The target was bacterial ribosome-binding factor A.

Target sequence: MASIRQEKVASLIKRDVGEIMQQNGTQYLPGKMITVTIVRMSPDLSFAKIYVSIFPTDDPKQDLEKLKSNGSEIRGLLGKRVKNQLRIVPELGFYLDDSLDYAERIDDLLND

Starting binder sequence: SKEEKIKRAEEALENLRELLESLEARAQAFENFIEYGLSPEEKKAVEEGKPAESLKEFLEAYKRTKKKYEKYIEELTKKEAELEEKIEKYAQ

Backbone model:
């Protein structure tokens, strides 16, 4: 169960990384849109799980690996944005958001 | 048992709320892309009704996908309310 502090930091990270993706995403993945959908913080706030959606994509795992190769730059940009708000800038992990697999299952449940 | 029913409903509600968070972010991304993700030349072309064919196809495909997300958001919001009512009823 995430603490209030984890949730507040997650919201900050989601906003700032989301803006970084809006501003730099075409550089990381040309011709694609990168959306930060969910952020989860570790309990000690040292690590942020960044869930992303990539559109369009034929190979989401390959696109994710390309995004990850920019991870140090992204963390650097995040650090500049949050240095007055966070004592420690978290390490960032990037993951594919698989929530839409659930959407298809929930669509079945809704027609249940 | 009553406790098992509450636990299952709470887990479903948590998963549903996470899915809503994801869908809402995806639906908003279209507006954010138009606002911030296009080059000045692309923005001008869209405003003049003359985007390059690949950009036009991309935007139309995402707009169709956004409508699908909006439909799911509407349906799942109703289901969220139903689950909240079930949990409240189980707790009685």
């Amino acid at each position: 169960m995430a603490s209030i502090r984890q949730e507040k930091v997650a919201s900050l990270i989601k906003r700032d990384v989301g803006e970084i993706m809006q501003q730099n995403g075409t550089q990381y993945l040309p011709g694609k849109m990168i959306t930060v959908t969910i952020v989860r913080m570790s309990p000690d706030l040292s690590f942020a799980k960044i869930y992303v959606s990539i559109f369009p994509t034929d190979d989401p795992k390959q696109d994710l690996e390309k995004l990850k190769s920019n991870g140090s730059e992204i963390r650097g940009l995040l650090g500049k944005r949050v240095k007055n708000q966070l004592r420690i800038v978290p390490e960032l992990g990037f993951y594919l958001d698989d929530s839409l697999d659930y959407a298809e299952r929930i669509d079945d449940l809704l027609n249940d | 048992s009553k406790e098992e029913k509450i636990k299952r409903a709470e887990e479903a509600l948590e998963n549903l709320r996470e899915l809503l968070e994801s869908l809402e972010a995806r639906a908003q991304a279209f507006e954010n892309f138009i606002e911030y993700g296009l080059s000045p030349e692309e923005k001008k072309a869209v405003e003049e009704g003359k985007p390059a064919e690949s950009l036009k196809e991309f935007l139309e495909a995402y707009k169709r996908t956004k409508k699908k997300y909006e439909k799911y958001i509407e349906e799942l919001t109703k289901k969220e309310a139903e689950l909240e009512e079930k949990i409240e009823k189980y707790a009685q």

All structures and outcomes described here were computed, and no statement about binding rests on an experiment.

## Trial 1

The edits p.Phe58Trp and p.Tyr62Phe together gave a large predicted loss against the starting design. In binder helix 3, Phe58 had rested against target Met33, Phe55 and Pro56, whereas tryptophan reached only Pro56. Binder residue 62 kept target Met33 and Phe55 without its hydroxyl. The larger indole may have fitted this nonpolar patch poorly, and neither edit was kept.

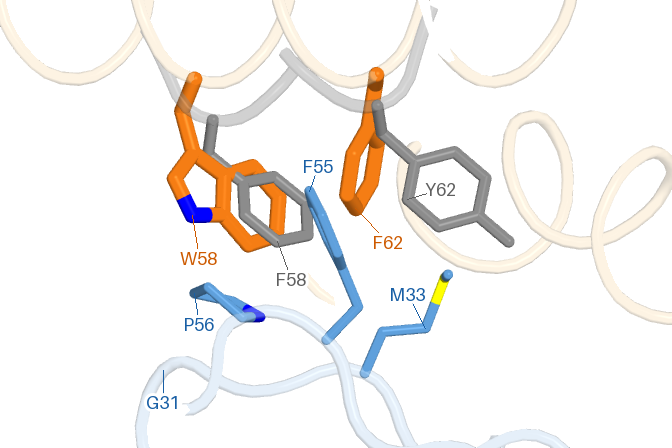
Edits p.Phe58Trp and p.Tyr62Phe near target Met33, Phe55 and Pro56, with old side chains in gray, new ones in orange and target residues in blue. Dashes in these pictures mark polar contacts in a single prediction; the text counts only contacts that most of the models share.

## Trial 2

A variant with p.Glu18Asn, p.Ala29Val and p.Asn32Ser, all in helix 1, scored below the starting design. Binder Glu18 had lain against target Ile38 and formed a salt bridge with target Arg40; the shorter, neutral asparagine offered only a hydrogen bond to Arg40. Binder Val29 kept target Met33 and Thr35, and binder Ser32 added a hydrogen bond to target Gln22. Weaker pairing at position 18 was a plausible cost, although binder Glu21 picked up a salt bridge to the same arginine.

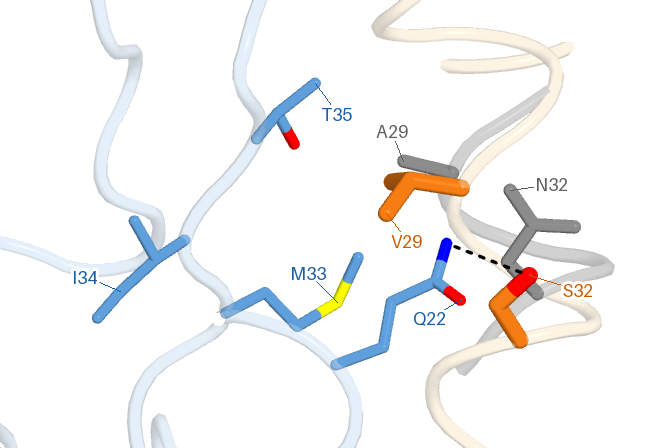
Edits p.Ala29Val and p.Asn32Ser beside target Gln22, Met33 and Thr35.

## Trial 3

Combining p.Asn15Leu, p.Phe58Leu and p.Tyr62Phe was predicted to be beneficial. Binder Asn15, in helix 1, had made no lasting contact, but leucine nestled against Tyr102, Arg105 and Ile106 on a target helix. Binder Arg8 also gained hydrogen bonds to the backbone of target Asp108 and Leu109. Binder Leu58, like the earlier tryptophan, retained only target Pro56, while Phe62 kept its partners. New nonpolar burial at position 15 was the likeliest benefit, though it was not tested alone. This design became the current lead.

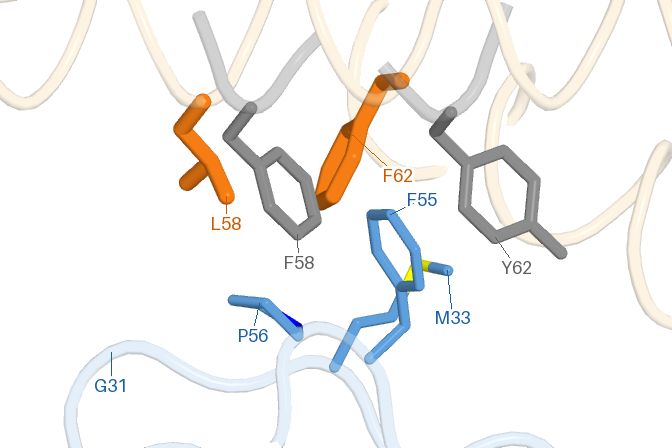
Edits p.Phe58Leu and p.Tyr62Phe beside target Met33, Phe55 and Pro56.

## Trial 4

With p.Ala29His, p.Tyr36Leu and p.Tyr72Ile, the binder scored below the current lead. Binder His29 kept alanine's partners, target Met33 and Thr35, reached target Gln22, and hydrogen-bonded to Thr35 and the Ile34 backbone. Binder residue 36 still only grazed target Gln22, residue 72 lost a faint contact with target Ala103, and binder Ala61 left target Phe55. The added contacts did not account for the result, though burying a polar ring may have carried a cost.

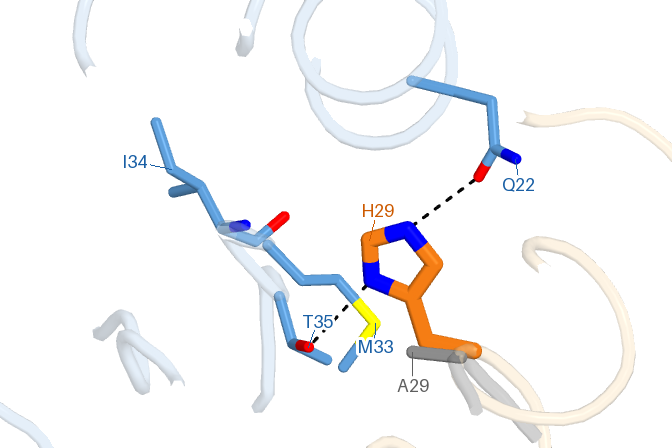
Edit p.Ala29His among target Gln22, Met33, Ile34 and Thr35.

## Trial 5

A predicted gain followed from p.Ile6Lys, p.Ser54Glu and p.Thr65Asp. Binder positions 6 and 54 did not engage the target before or after, and Asp65 in helix 3 touched target Phe55 more lightly than threonine had. Elsewhere, binder Glu18, Asn32 and Tyr36 settled against target Ile38, Met33 and Gln22, respectively, while binder Leu23 and Ala29 lost contacts. The edited residues' own contacts offered no explanation. All three edits entered the current lead.

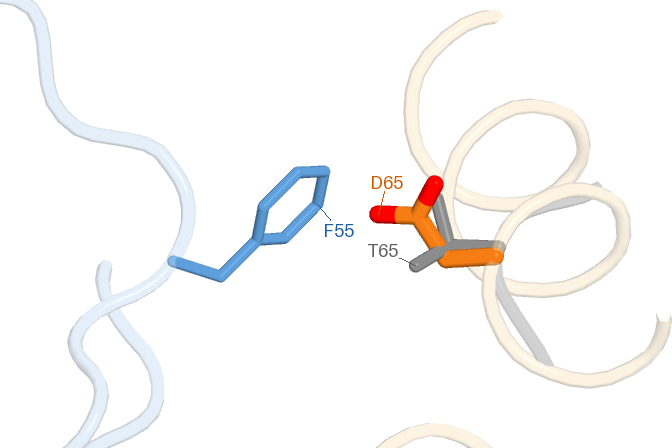
Edit p.Thr65Asp next to target Phe55.

## Trial 6

The set p.Leu19Tyr, p.Phe33Leu and p.Phe62Tyr was predicted to be strongly deleterious. Binder Leu19, in helix 1, had fitted against target Ser99, Leu100 and Tyr102, and tyrosine gave up Leu100. Binder Leu33 still met target Met33, but binder Tyr62 no longer did. Hydrogen bonds from binder Ser22 to target Ser99 and from binder Arg26 to target Ser53 also disappeared, although Arg26 gained one to the target Asp97 backbone. A bulky ring at position 19 may have disturbed its neighbours.

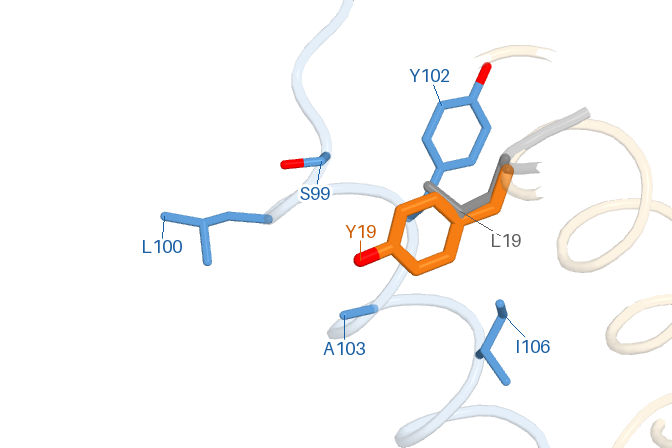
Edit p.Leu19Tyr facing target Ser99, Leu100 and Tyr102.

## Trial 7

Introducing p.Leu19Phe, p.Tyr36Arg and p.Asp65Val left the design scoring far below the current lead. Binder Phe19 preserved leucine's contacts and added target Ala103, and binder Val65 sat more firmly on target Phe55. However, binder Arg36 lost the contact that tyrosine had made with target Gln22, and binder Ser22 and Asn32 came away from target Ile38 and Met33. Extra nonpolar contact was not enough, perhaps because the ring at position 19 shifted helix 1.

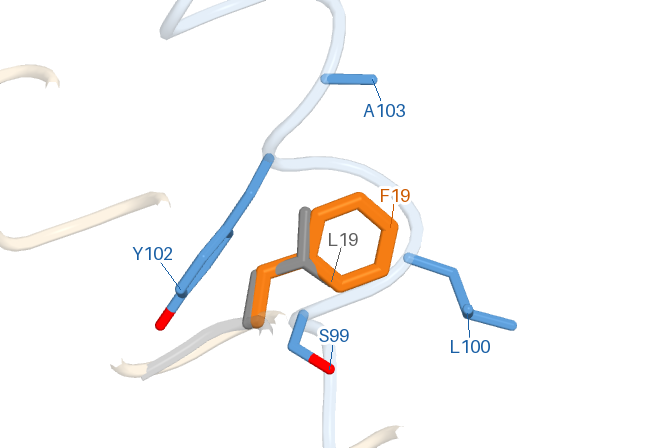
Edit p.Leu19Phe facing target Ser99, Leu100, Tyr102 and Ala103.

## Trial 8

The pair p.Glu31Lys and p.Tyr36Lys was predicted to be harmful. Binder position 31 stayed clear of the target with either charge. At the end of helix 1, Tyr36 had leaned on target Gln22, whereas lysine merely brushed target Glu19 and Gln22 and formed no salt bridge. A flat ring probably suited this surface better than a flexible chain, though the charge reversal at position 31 could also have mattered.

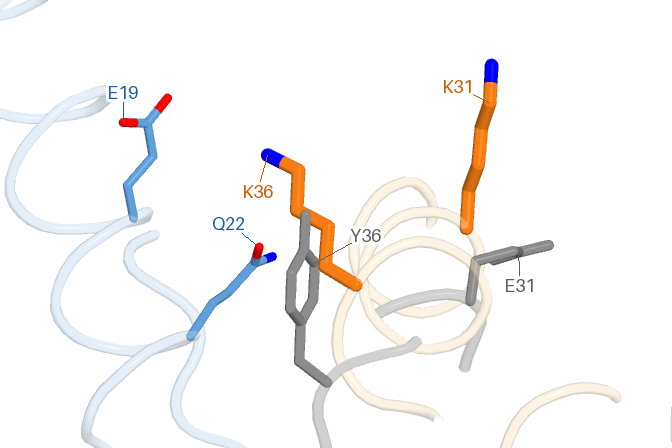
Edits p.Tyr36Lys and p.Glu31Lys, shown with target Glu19 and Gln22.

## Trial 9

Together, p.Arg8His, p.Leu15Met and p.Phe62Met produced a predicted loss. Binder His8 touched target Leu109 and Asp112 but lacked arginine's hydrogen bond to the Leu109 backbone. Binder Met15 kept all of leucine's partners, while Met62 held target Phe55 and let go of target Met33. The shorter reach at position 8 and the missing ring at position 62 were both plausible causes.

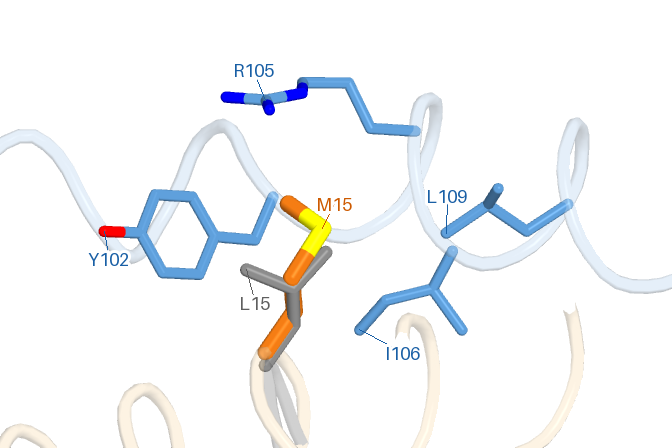
Edit p.Leu15Met against target Tyr102, Arg105 and Ile106.

## Trial 10

The variant carrying p.Ala9Gly, p.Leu15Asn and p.Lys86Leu scored below the current lead. Restoring asparagine at binder position 15 removed the contacts with target Tyr102, Arg105 and Ile106, and binder Arg8 and Glu11 detached from target Leu109. Binder Gly9 lost alanine's slight touch on target Leu110, and position 86 remained outside the interface. The result supported a nonpolar residue at position 15, although glycine could also have loosened the helix.

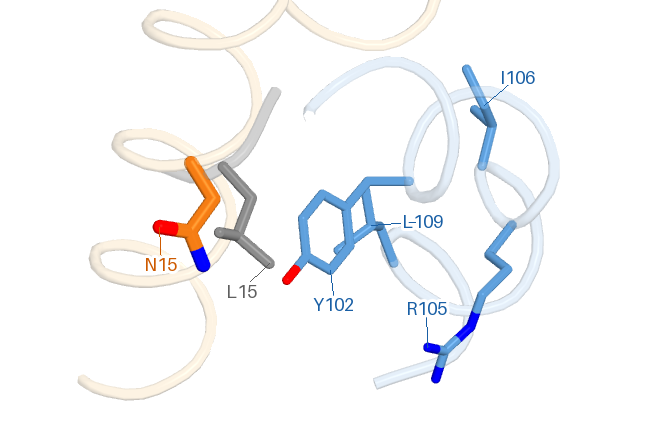
Edit p.Leu15Asn near target Tyr102, Arg105, Ile106 and Leu109.

## Trial 11

A large predicted loss accompanied p.Ala12Tyr and p.Phe62Ile. Binder Ala12 had tucked against target Leu109 and Leu110. Tyrosine met only Leu109, and binder Arg8 and Glu11 lost their hold on that residue, suggesting that the ring wedged the helices apart. In helix 3, Ile62 kept target Phe55 but, like methionine before it, missed target Met33.

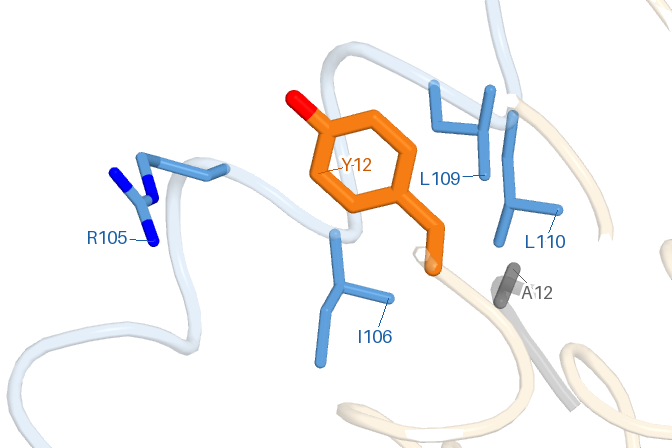
Edit p.Ala12Tyr beside target Leu109 and Leu110.

## Trial 12

The edits p.Leu19Ser, p.Glu21Ser and p.Ala25Leu were predicted to be neutral as a group. Binder Ser19 traded leucine's nonpolar contacts for a hydrogen bond to the target Ser99 backbone. Binder Ser21 gave up the salt bridge with target Lys14, and Leu25 rested on target Thr37 as alanine had. New contacts, including binder Leu23 with target Leu100, may have offset the losses. Neither Leu19 nor that salt bridge appeared essential, and the current lead was retained.

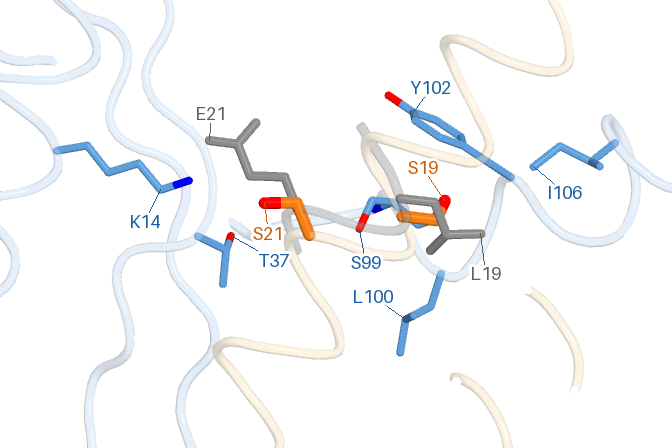
Edits p.Leu19Ser and p.Glu21Ser with target Lys14, Ser99, Leu100 and Tyr102.

## Trial 13

Pairing p.Glu18Asp with p.Arg26His was predicted to be very harmful. Binder Asp18 kept the salt bridge to target Arg40 but lost the contact with target Ile38 and the hydrogen bond to target Tyr102. Binder His26 still hydrogen-bonded to target Ser53, without arginine's salt bridge to target Asp97 or its contact with target Leu100. Binder Leu19 and Ser22 also shed contacts. Shortening both side chains seemed to loosen the middle of helix 1, but their effects could not be separated.

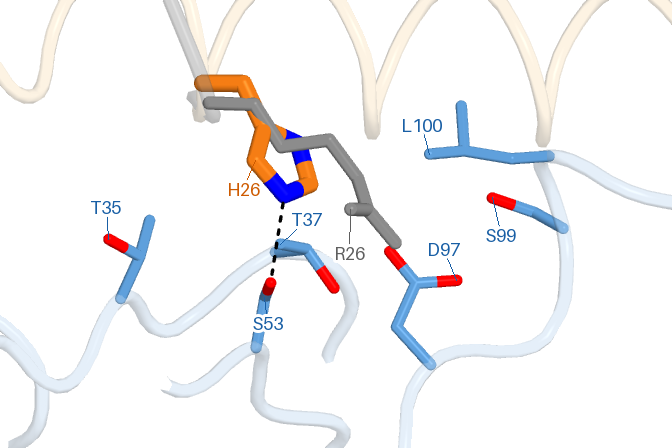
Edit p.Arg26His near target Ser53, Asp97 and Leu100.

## Trial 14

With p.Arg26Gln and p.Tyr69Lys, the design scored above the current lead. Binder Gln26 preserved the hydrogen bond to target Ser53 and added contact with target Thr37, while relinquishing target Asp97 and Leu100. Binder Lys69 dropped tyrosine's marginal contact with target Leu100. Further along helix 1, Ala29 reached target Met33, and Phe33 reached target Gly31 and Lys32. The Asp97 salt bridge thus appeared dispensable, and a flexible, neutral amide may have let the helix seat more closely. Both edits were carried forward.

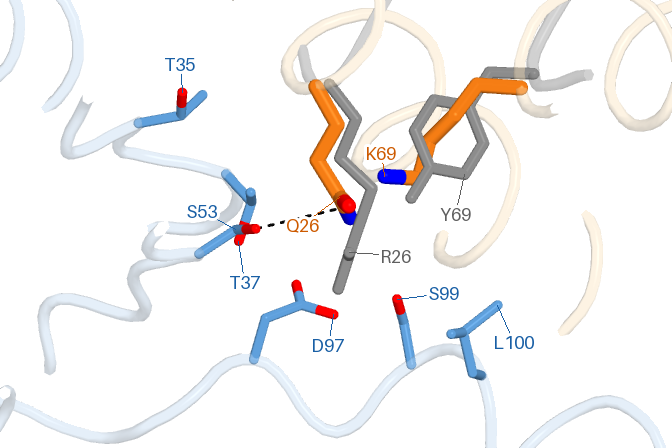
Edits p.Arg26Gln and p.Tyr69Lys with target Thr37, Ser53, Asp97 and Leu100.

## Trial 15

The combination of p.Gln26Glu, p.Ala29Met and p.Phe30Ser gave a large predicted loss. Binder Glu26 retained glutamine's contacts but placed a negative charge close to target Asp97, where repulsion was likely. Binder Met29 exchanged target Met33 for Thr35, Ser53 and Phe55, and binder Phe33 left target Lys32. Binder position 30 engaged the target in neither form, so any effect of removing its ring was presumably indirect.

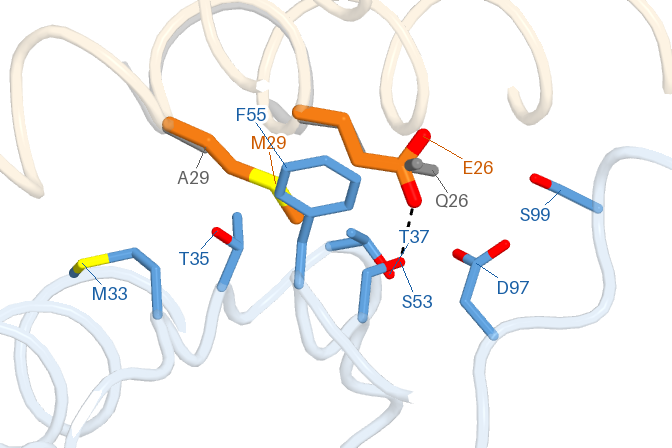
Edits p.Gln26Glu and p.Ala29Met near target Met33, Ser53, Phe55 and Asp97.

## Trial 16

Jointly, p.Leu15Arg, p.Leu16Arg and p.Leu23Phe were predicted to be deleterious. Binder Arg15 kept target Tyr102 but lost Arg105 and Ile106, and binder Arg16 only skimmed Ile106, which leucine had covered. Binder Arg8, Glu11 and Ala12 all withdrew from target Leu109. Binder Phe23 expanded a weak contact with target Leu100 and added Ser99 and Ala103. That apparently failed to compensate for placing positive charges on a nonpolar patch beside target Arg105.

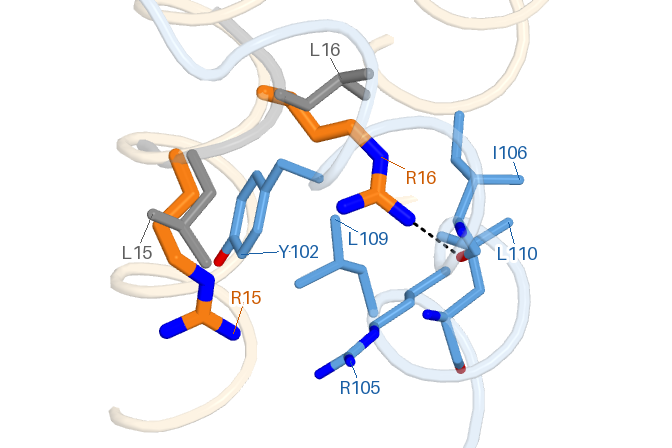
Edits p.Leu15Arg and p.Leu16Arg facing target Tyr102, Arg105, Ile106 and Leu109.

## Trial 17

A design with p.Leu15Lys, p.Leu19Trp and p.Gly37Leu scored below the current lead. Binder Lys15 held none of leucine's contacts. Binder Trp19 left target Leu100 and spread over Ser99, Tyr102, Ile106 and Leu109, while Leu37, in a binder loop, reached target Met33. Binder Arg8, Glu11 and Ala12 lost contacts with target Leu109 or Leu110 as binder Lys79 and Lys86 gained contacts with Leu110. This suggested that the target helix had shifted to a less favorable position.

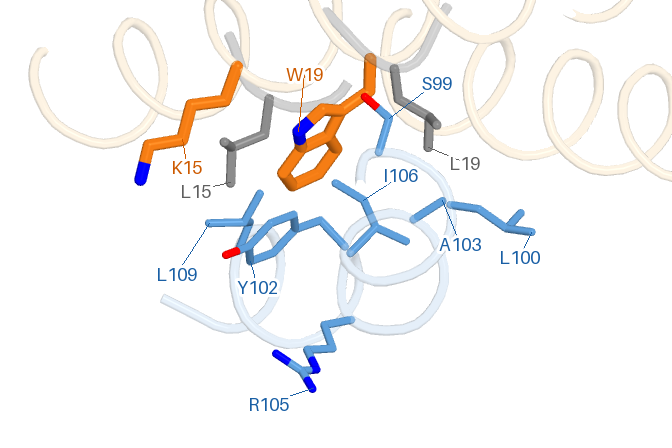
Edits p.Leu19Trp and p.Leu15Lys along target Ser99, Tyr102, Arg105, Ile106 and Leu109.

## Final design

The best design came from trial 14 and carried p.Ile6Lys, p.Asn15Leu, p.Arg26Gln, p.Ser54Glu, p.Phe58Leu, p.Tyr62Phe, p.Thr65Asp and p.Tyr69Lys. It scored far above the starting design, and its interface was predicted with confidence.

Final binder sequence: SKEEKKKRAEEALELLRELLESLEAQAQAFENFIEYGLSPEEKKAVEEGKPAEELKELLEAFKRDKKKKEKYIEELTKKEAELEEKIEKYAQ

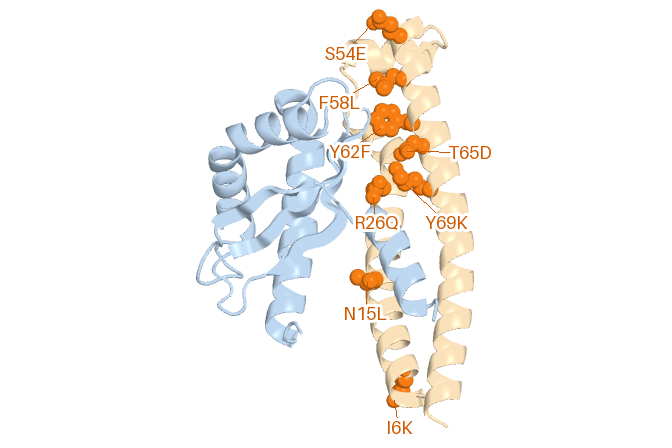
The whole final complex, with the target in pale blue, the binder in pale orange and side chains that differ from the start as orange spheres.

Because edits were always made in groups, the preferences at individual positions remained inferences. Along the target helix bearing Tyr102, Ile106, Leu109 and Leu110, the predictions favored a close nonpolar face on the binder: a small residue at position 12 and leucines at 15 and 16, with Arg8 reaching the target backbone. Binder position 19 accepted leucine or, alongside other edits, serine.

In the middle of the interface, the predictions favored polar side chains of suitable length. Binder Glu18 spanned target Ile38, Arg40 and Tyr102, and neutral binder Gln26 hydrogen-bonded to target Ser53. Around target Met33 and Phe55, the favored arrangement had phenylalanines at binder positions 33 and 62 and a small Ala29, with Leu58 against target Pro56 and Tyr36 against target Gln22.

The predictions disfavored designs with polar or charged residues at binder position 15, aromatic rings at 12 or 19, larger side chains at 29, tryptophan at 58, shorter side chains at 18, or an acid at 26 beside target Asp97.